Interviewer: The target is the outer membrane insertion C-signal protein from Cyclobacteriaceae, or possibly one domain of it: MKKIILFSLTLFFMVTLESQAQISAGVYRLSSATFAAIGTDPDNQMFGEARVSTGRNVGIEGTFGYNFVRRDEVNFYSGFHLGTEGGNNGFYLGVPLGVLVKPFATKNFGFLMEASPIFPNERRNFFRAGIGLKYTFR

The starting design is an 89-residue minibinder: DDEEEEEKKHREIFIKMVKLAIFVKFGDDGGVSTSELYKLLIEIMELLLEVIKEEEEDEDEDEDEKEIDEILIQALKPIIKEFKAKRNQ

Predicted structure:
Amino acid sequence: MKKIILFSLTLFFMVTLESQAQISAGVYRLSSATFAAIGTDPDNQMFGEARVSTGRNVGIEGTFGYNFVRRDEVNFYSGFHLGTEGGNNGFYLGVPLGVLVKPFATKNFGFLMEASPIFPNERRNFFRAGIGLKYTFR
Amino acid sequence: DDEEEEEKKHREIFIKMVKLAIFVKFGDDGGVSTSELYKLLIEIMELLLEVIKEEEEDEDEDEDEKEIDEILIQALKPIIKEFKAKRNQ
């Protein structure tokens, strides 16, 4: 019993050390919505992001990204969105295709371009597209 | 009609990004020049710039959204210029 507890604490501590991965923050204008976002390092093969929209109702979106191309100047990703439009208006799924442009030598600053088909449960499907700024704290 | 026209622009952007993604991922085998890659990126960036400028001129947009749109526009301009320079190399 005590050895299992110690092993579990050791594993938890190691996981928390690995979770010191860099944090990103961003502001995106996607179609008519403005999002503020916090996420993991966008240069990882897989990354995650939590987004809050500031429109008429506060919306929440989780975005998972997979970088299928990673280059010094540019990353290309796809993945999925799962979000809500606020006001208990149901949820939506989405499939992003995005480009993160890293034009400067430090690679902390990125310019986001993203387009997504969006599949809401309570209204017509539509395409969302826009741009944003992202900064990765290293 | 206005909504359908804006939806067509967003769909066009998505299709161009799909074409670019395929081009970048599978075109390194001698079919894709770096100049063509930057040309496509510039086209997408300029189309997105047009979209956000149209939204900035919308009277329904509040002051905070206008400030964010202007920041994004001003950030995008030098990036386009940099890629135009790289296209010519």

How does it sit?

Designer: Three helices lie against the target's largely hydrophobic strands. Helix 1 covers target Phe76, Leu97 and Phe127, helix 2 meets Met113 and Ile131, and helix 3 reaches Phe111 and Leu133. Acidic binder residues gather around target Arg29. All structures and binding changes here are computed, not measured.

Interviewer: What's the verdict on A21G?

Designer: Neutral, with predicted binding unchanged. In helix 1, Ala21 rests against target Phe68 and Leu97, while glycine only grazes Phe68 and Phe76. The methyl group seems dispensable, and the starting design remains the running best.

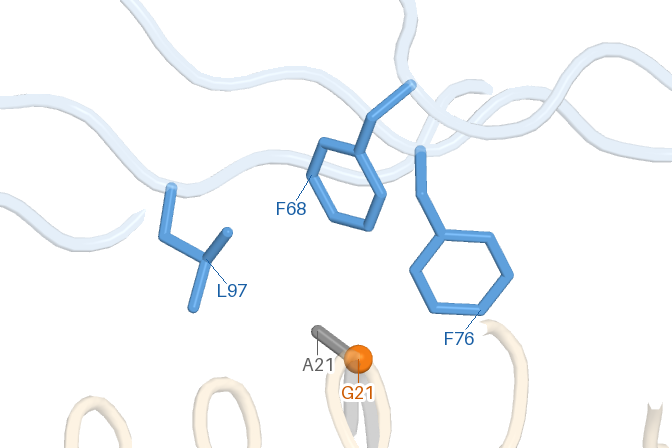
A21G beside target Phe68, Phe76 and Leu97, with the old side chain gray, the new one orange and target residues blue. Here and below, any dashes link polar atoms that lie close in one sampled model; the discussion ignores those that don't recur across predictions.

Interviewer: Is K25A likely to strengthen binding?

Designer: No, probably neutral. Alanine gives up Lys25's hydrogen bond to the backbone of target Phe68, apparently at little cost.

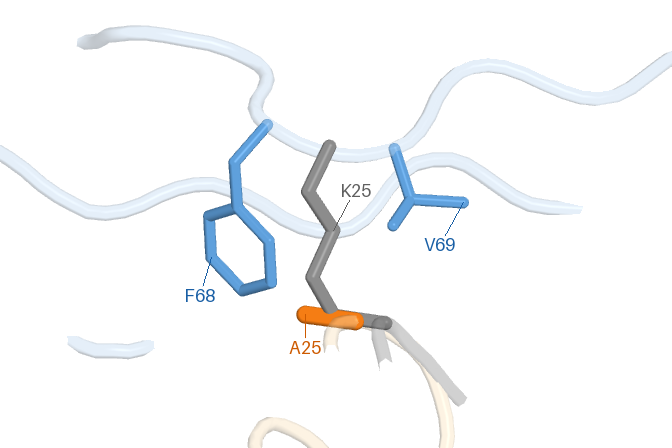
K25A with target Phe68 and Val69.

Interviewer: Evaluate L20Q: better binder, worse binder, or equivalent?

Designer: Equivalent, as modelled. Leu20 leans on target Phe76, and polar glutamine finds no lasting partner. Binder Leu41 now meets that ring, which may compensate.

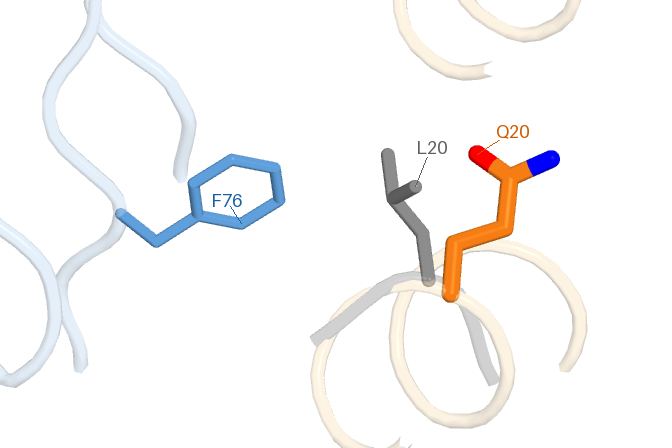
L20Q with target Phe76.

Interviewer: What's the verdict on M17K?

Designer: Very unfavourable, with far weaker predicted binding. Met17 nestles among target Leu97, Gly98, Met113, Glu114 and Ala115. With lysine, no reliable bound arrangement emerges, plausibly because burying a charge on this greasy surface is costly.

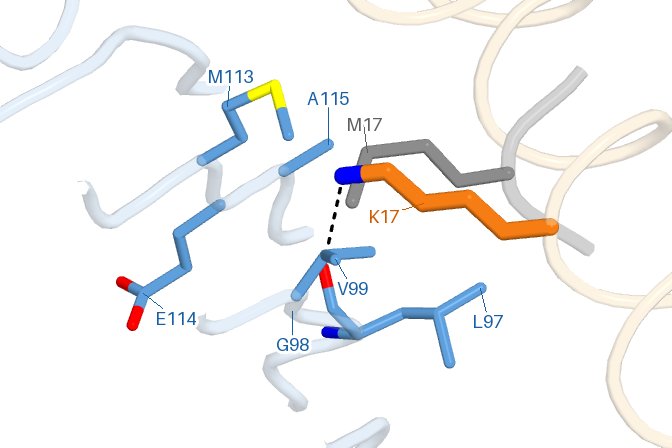
M17K with target Leu97, Gly98, Val99, Met113, Glu114 and Ala115.

Interviewer: Is E7N likely to strengthen binding?

Designer: Yes, likely. Asparagine keeps Glu7's contact with target Phe126 and its hydrogen bond to the Phe127 backbone, but loses packing against Phe127. Binder Glu65 also loses its salt bridge to target Arg29. The contacts don't explain the gain, though a neutral amide may suit these aromatic neighbours. This becomes the running best.

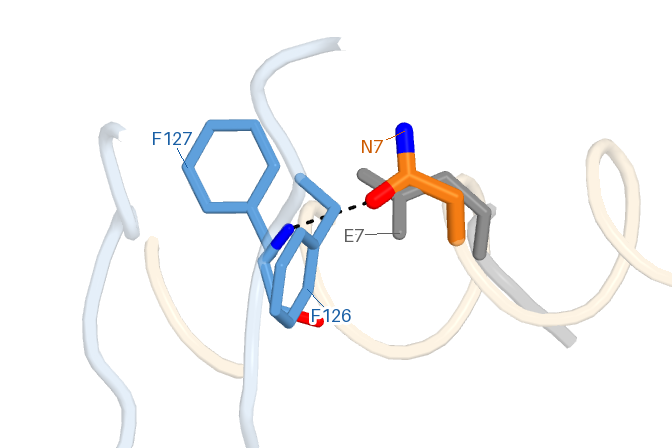
E7N with target Phe126 and Phe127.

Interviewer: Evaluate F14L+L41I+L72F: better, worse, or equivalent?

Designer: A worse binder, by prediction. Leu14 retains the phenylalanine's partners, target Leu97, Ala115, Pro117 and Phe127. Position 41 goes from brushing target Val99 and Met113 to resting on Val74 and Val101. Phe72 adds target Val27 and Tyr28 to the leucine's contacts. Broader contact evidently needn't mean a better fit, but no single mutation can be blamed.

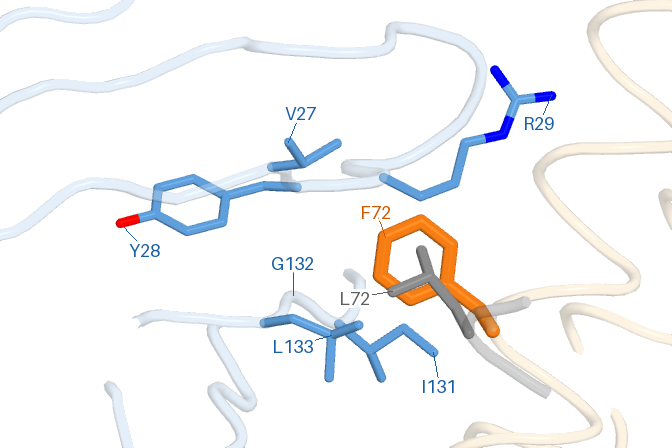
L72F with target Val27, Tyr28, Arg29, Ile131, Gly132 and Leu133.

Interviewer: What's the verdict on F14Y?

Designer: Neutral, with no predicted change. Tyrosine keeps the ring's contacts and adds target Ser116. The hydroxyl seems to fit, but the running best keeps phenylalanine.

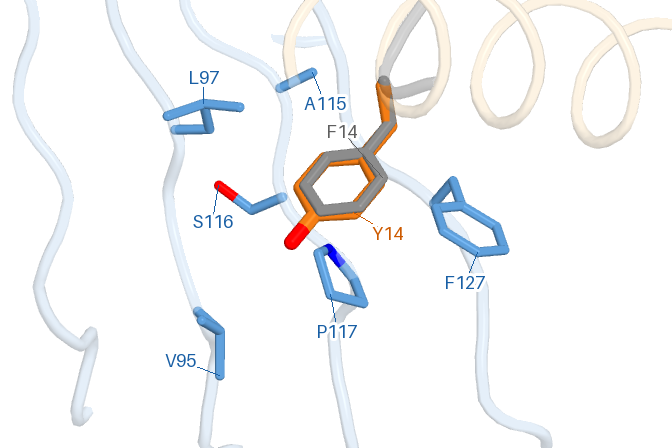
F14Y with target Val95, Leu97, Ala115, Ser116, Pro117 and Phe127.

Interviewer: Is L76K likely to strengthen binding?

Designer: No, probably neutral. In helix 3, Leu76 touches target Phe111, whereas lysine holds no steady contact. Binder Met45 picks up Phe111 and Leu49 reaches target Ile131, perhaps covering the loss.

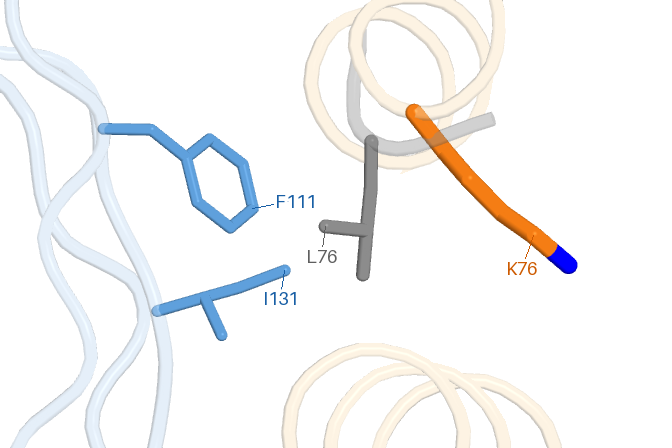
L76K with target Phe111 and Ile131.

Interviewer: Evaluate E55Q: better, worse, or equivalent?

Designer: A far better binder, as predicted. In the running best, Glu55 of helix 2 only skims target Ser31 and Ser32. Glutamine hydrogen-bonds to the Ser31 backbone, and its amide can donate a hydrogen where a carboxylate cannot. Binder Glu65 regains target Arg29 and bonds to Thr34, while binder Ile68 settles against Arg29. Removing a charge may help this acidic cluster organize. This is the new running best.

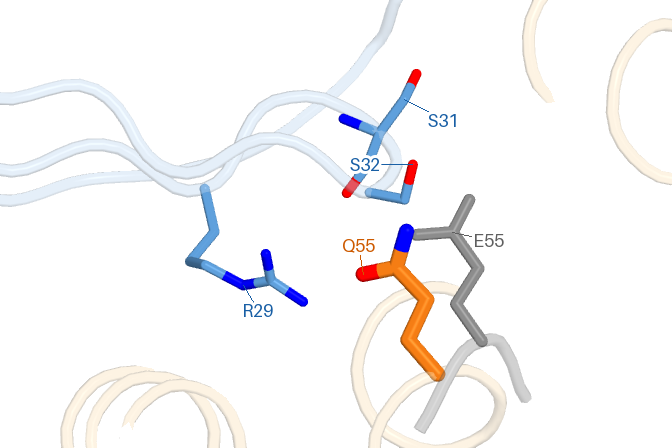
E55Q with target Arg29, Ser31 and Ser32.

Interviewer: What's the verdict on L20M?

Designer: Neutral, with modelled binding unchanged. Methionine lies against target Phe76 just as leucine does. Given the glutamine result, this position looks undemanding.

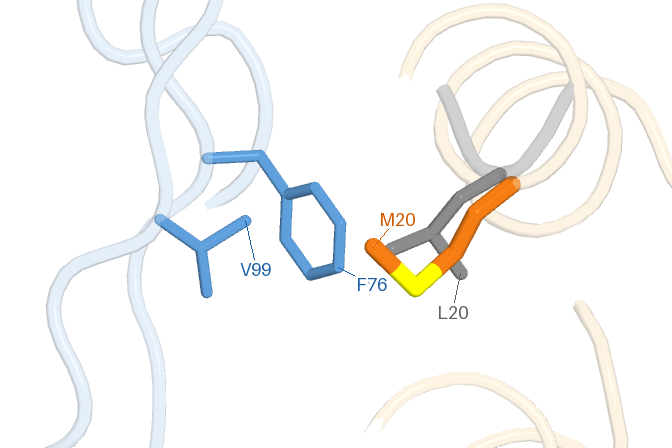
L20M with target Phe76 and Val99.

Interviewer: Is I68W likely to strengthen binding?

Designer: No, it probably weakens it greatly. Ile68 in helix 3 fits against target Val27 and Arg29, but tryptophan keeps only Val27. Binder Glu65 also loses its hydrogen bond to target Thr34, so the bulky ring may unsettle the whole polar cluster.

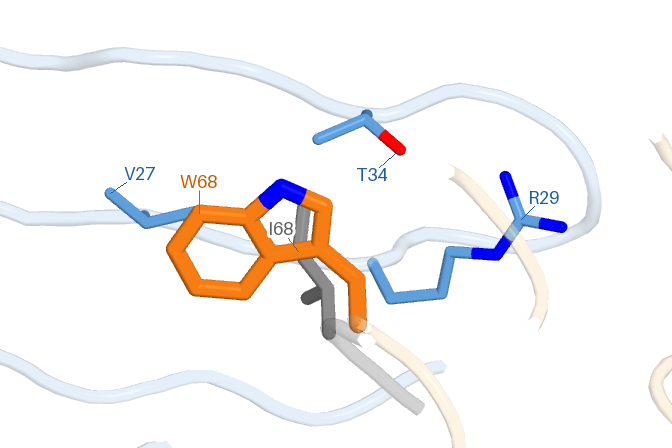
I68W with target Val27, Arg29 and Thr34.

Interviewer: Evaluate D69E: better, worse, or equivalent?

Designer: Worse, in the prediction. Glutamate preserves Asp69's salt bridge to target Arg29 but no longer packs against it. Binder Ile68 shifts from target Val27 and Arg29 to Thr34, and binder Glu65 loses its bond to Thr34. The charge is the same, so the extra length is the likely problem.

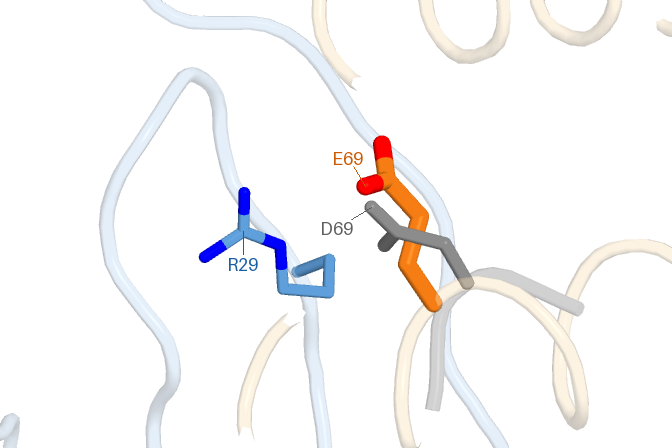
D69E with target Arg29.

Interviewer: What's the verdict on R11N+F14I+F83M?

Designer: Neutral, with predicted binding about level. Asn11 loses the arginine's contact with target Phe127, and Ile14 keeps only target Leu97. Met83 adds target Pro103 and Phe111 to the phenylalanine's Val101, and binder Glu3 pairs with target Arg124. Gains may offset losses, and the running best stands.

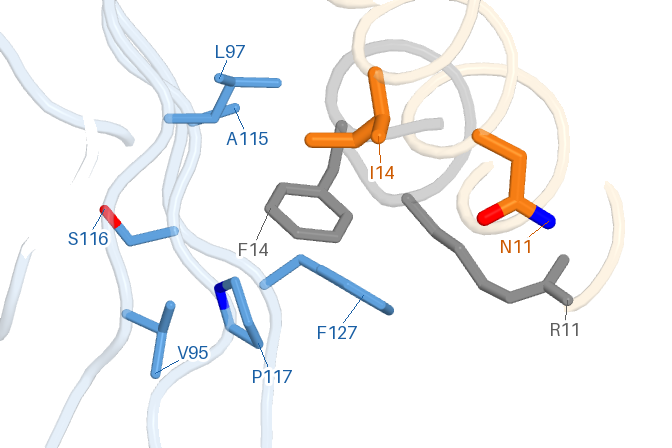
F14I+R11N with target Val95, Leu97, Ala115, Ser116, Pro117 and Phe127.

Interviewer: Is A75Q likely to strengthen binding?

Designer: No, probably neutral. Ala75 in helix 3 touches target Phe111, and glutamine reaches Leu133 as well. There seems to be room, but no benefit.

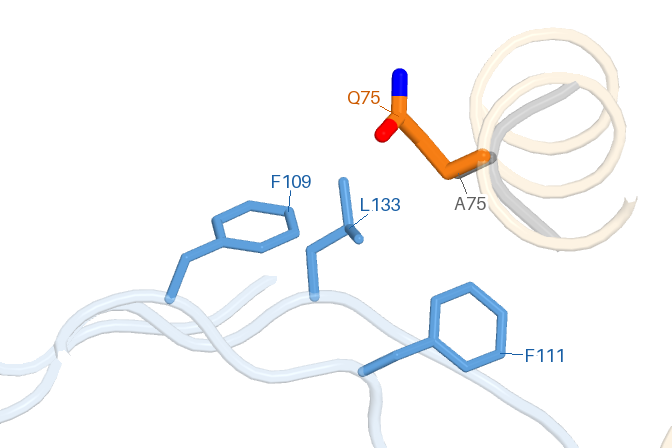
A75Q with target Phe109, Phe111 and Leu133.

Interviewer: Evaluate F14Y+L37Y+E65D: better, worse, or equivalent?

Designer: A better binder, as modelled. Tyr14 again adds target Ser116 and now hydrogen-bonds to the Val95 backbone. In helix 2, Leu37 hardly reaches target Arg71, whereas Tyr37 lies against Phe76. Asp65 keeps the glutamate's links to target Arg29 and Thr34. F14Y alone was neutral on an earlier design, and none of these can be credited separately. All three enter the running best.

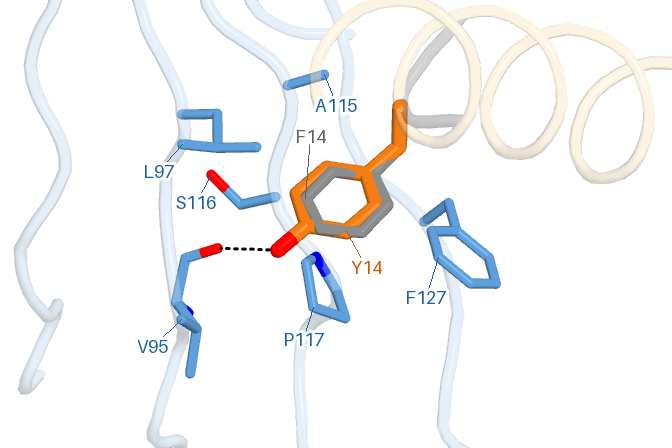
F14Y with target Val95, Leu97, Ala115, Ser116, Pro117 and Phe127.

Interviewer: What's the verdict on I79T?

Designer: Unfavourable, with weaker predicted binding. Ile79 in helix 3 rests on target Phe111, while the smaller, polar threonine merely brushes Val101. Binder Tyr14 loses its bond to target Val95, and binder Phe83 leaves target Val74. Hydrophobic bulk appears useful here.

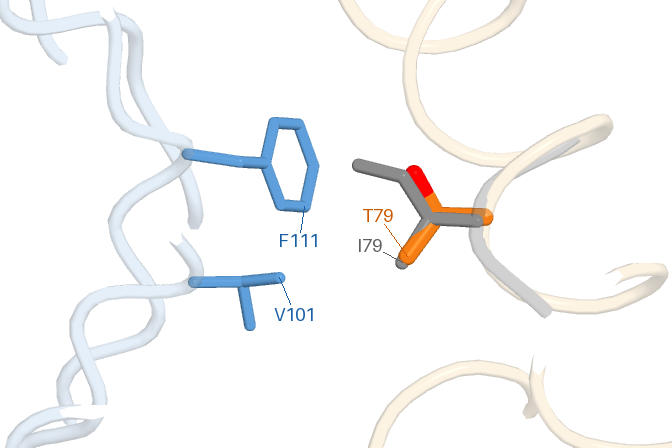
I79T with target Val101 and Phe111.

Interviewer: Is I13T likely to strengthen binding?

Designer: No, it probably weakens it. Threonine still touches target Ala129, as Ile13 does, but the same Tyr14 and Phe83 contacts disappear from the binder. A smaller, more polar residue may seat helix 1 less well.

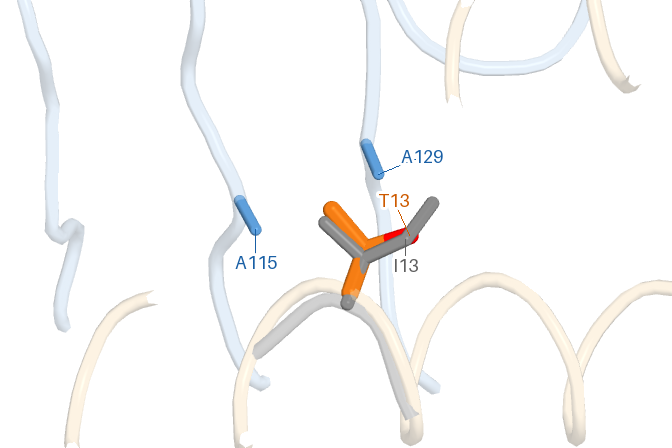
I13T with target Ala115 and Ala129.

Interviewer: Evaluate E61Y+I68L+L72F: better, worse, or equivalent?

Designer: Predicted to be worse. In the binder's loop, Tyr61 gives up the glutamate's salt bridge to target Arg29. Leu68 keeps target Val27 but loses Arg29, and Phe72 again adds Val27 and Tyr28. Binder Asp65 also loses its bond to target Thr34. Disruption around Arg29 is a plausible cause, though the mutations can't be separated.

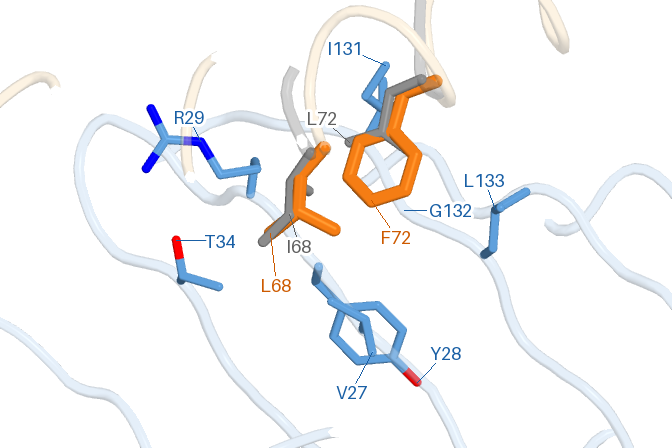
L72F+I68L with target Val27, Tyr28, Arg29, Thr34, Ile131, Gly132 and Leu133.

Interviewer: What's the verdict on A75F?

Designer: Neutral, with computed binding unchanged. Phenylalanine adds target Phe109 and Leu133 to alanine's Phe111. As with glutamine, extra reach earns nothing, so alanine stays.

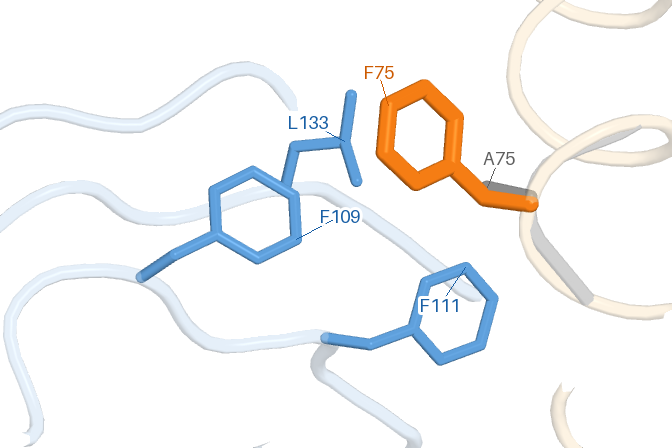
A75F with target Phe109, Phe111 and Leu133.

Interviewer: Which design is best overall?

Designer: The one carrying E7N+F14Y+L37Y+E55Q+E65D. It is confidently placed on the target and predicted to bind far better than the start: DDEEEENKKHREIYIKMVKLAIFVKFGDDGGVSTSEYYKLLIEIMELLLEVIKEQEEDEDEDEDDKEIDEILIQALKPIIKEFKAKRNQ

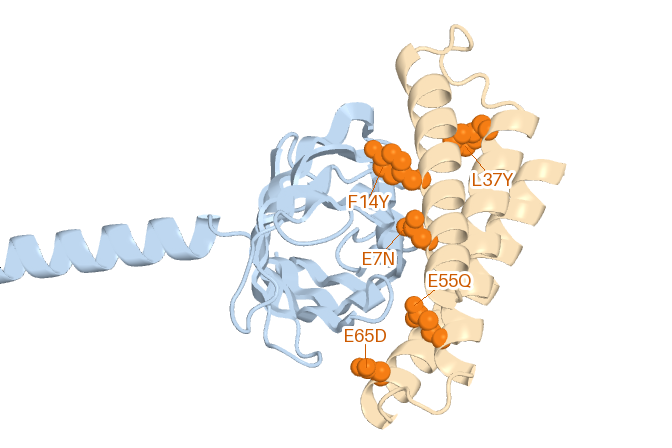
The final complex, with the target pale blue, the binder pale orange and side chains that differ from the start as orange spheres.

Interviewer: What does this target want from a binder?

Designer: The predictions favor hydrophobic side chains across its strands: binder Met17 on target Leu97 and Met113, Ile13 on Ala129, and Ile79 on Phe111. Lysine at 17 and threonine at 13 or 79 are best avoided. Tyrosines at binder positions 14 and 37 are favored as a package with Asp65.

At the polar contacts, they favor neutral amides, with binder Asn7 at the backbone of target Phe127 and Gln55 at that of Ser31. Around target Arg29, they favor binder acids Glu61, Asp65 and Asp69, supported by Ile68 and Leu72. Geometry seems to matter as much as charge there, so avoid tryptophan at 68 and glutamate at 69. Phenylalanine at 72 is suspect, though it appears only in combinations. Binder positions 20, 21, 25, 75 and 76 tolerate the substitutions tried, with no predicted gain.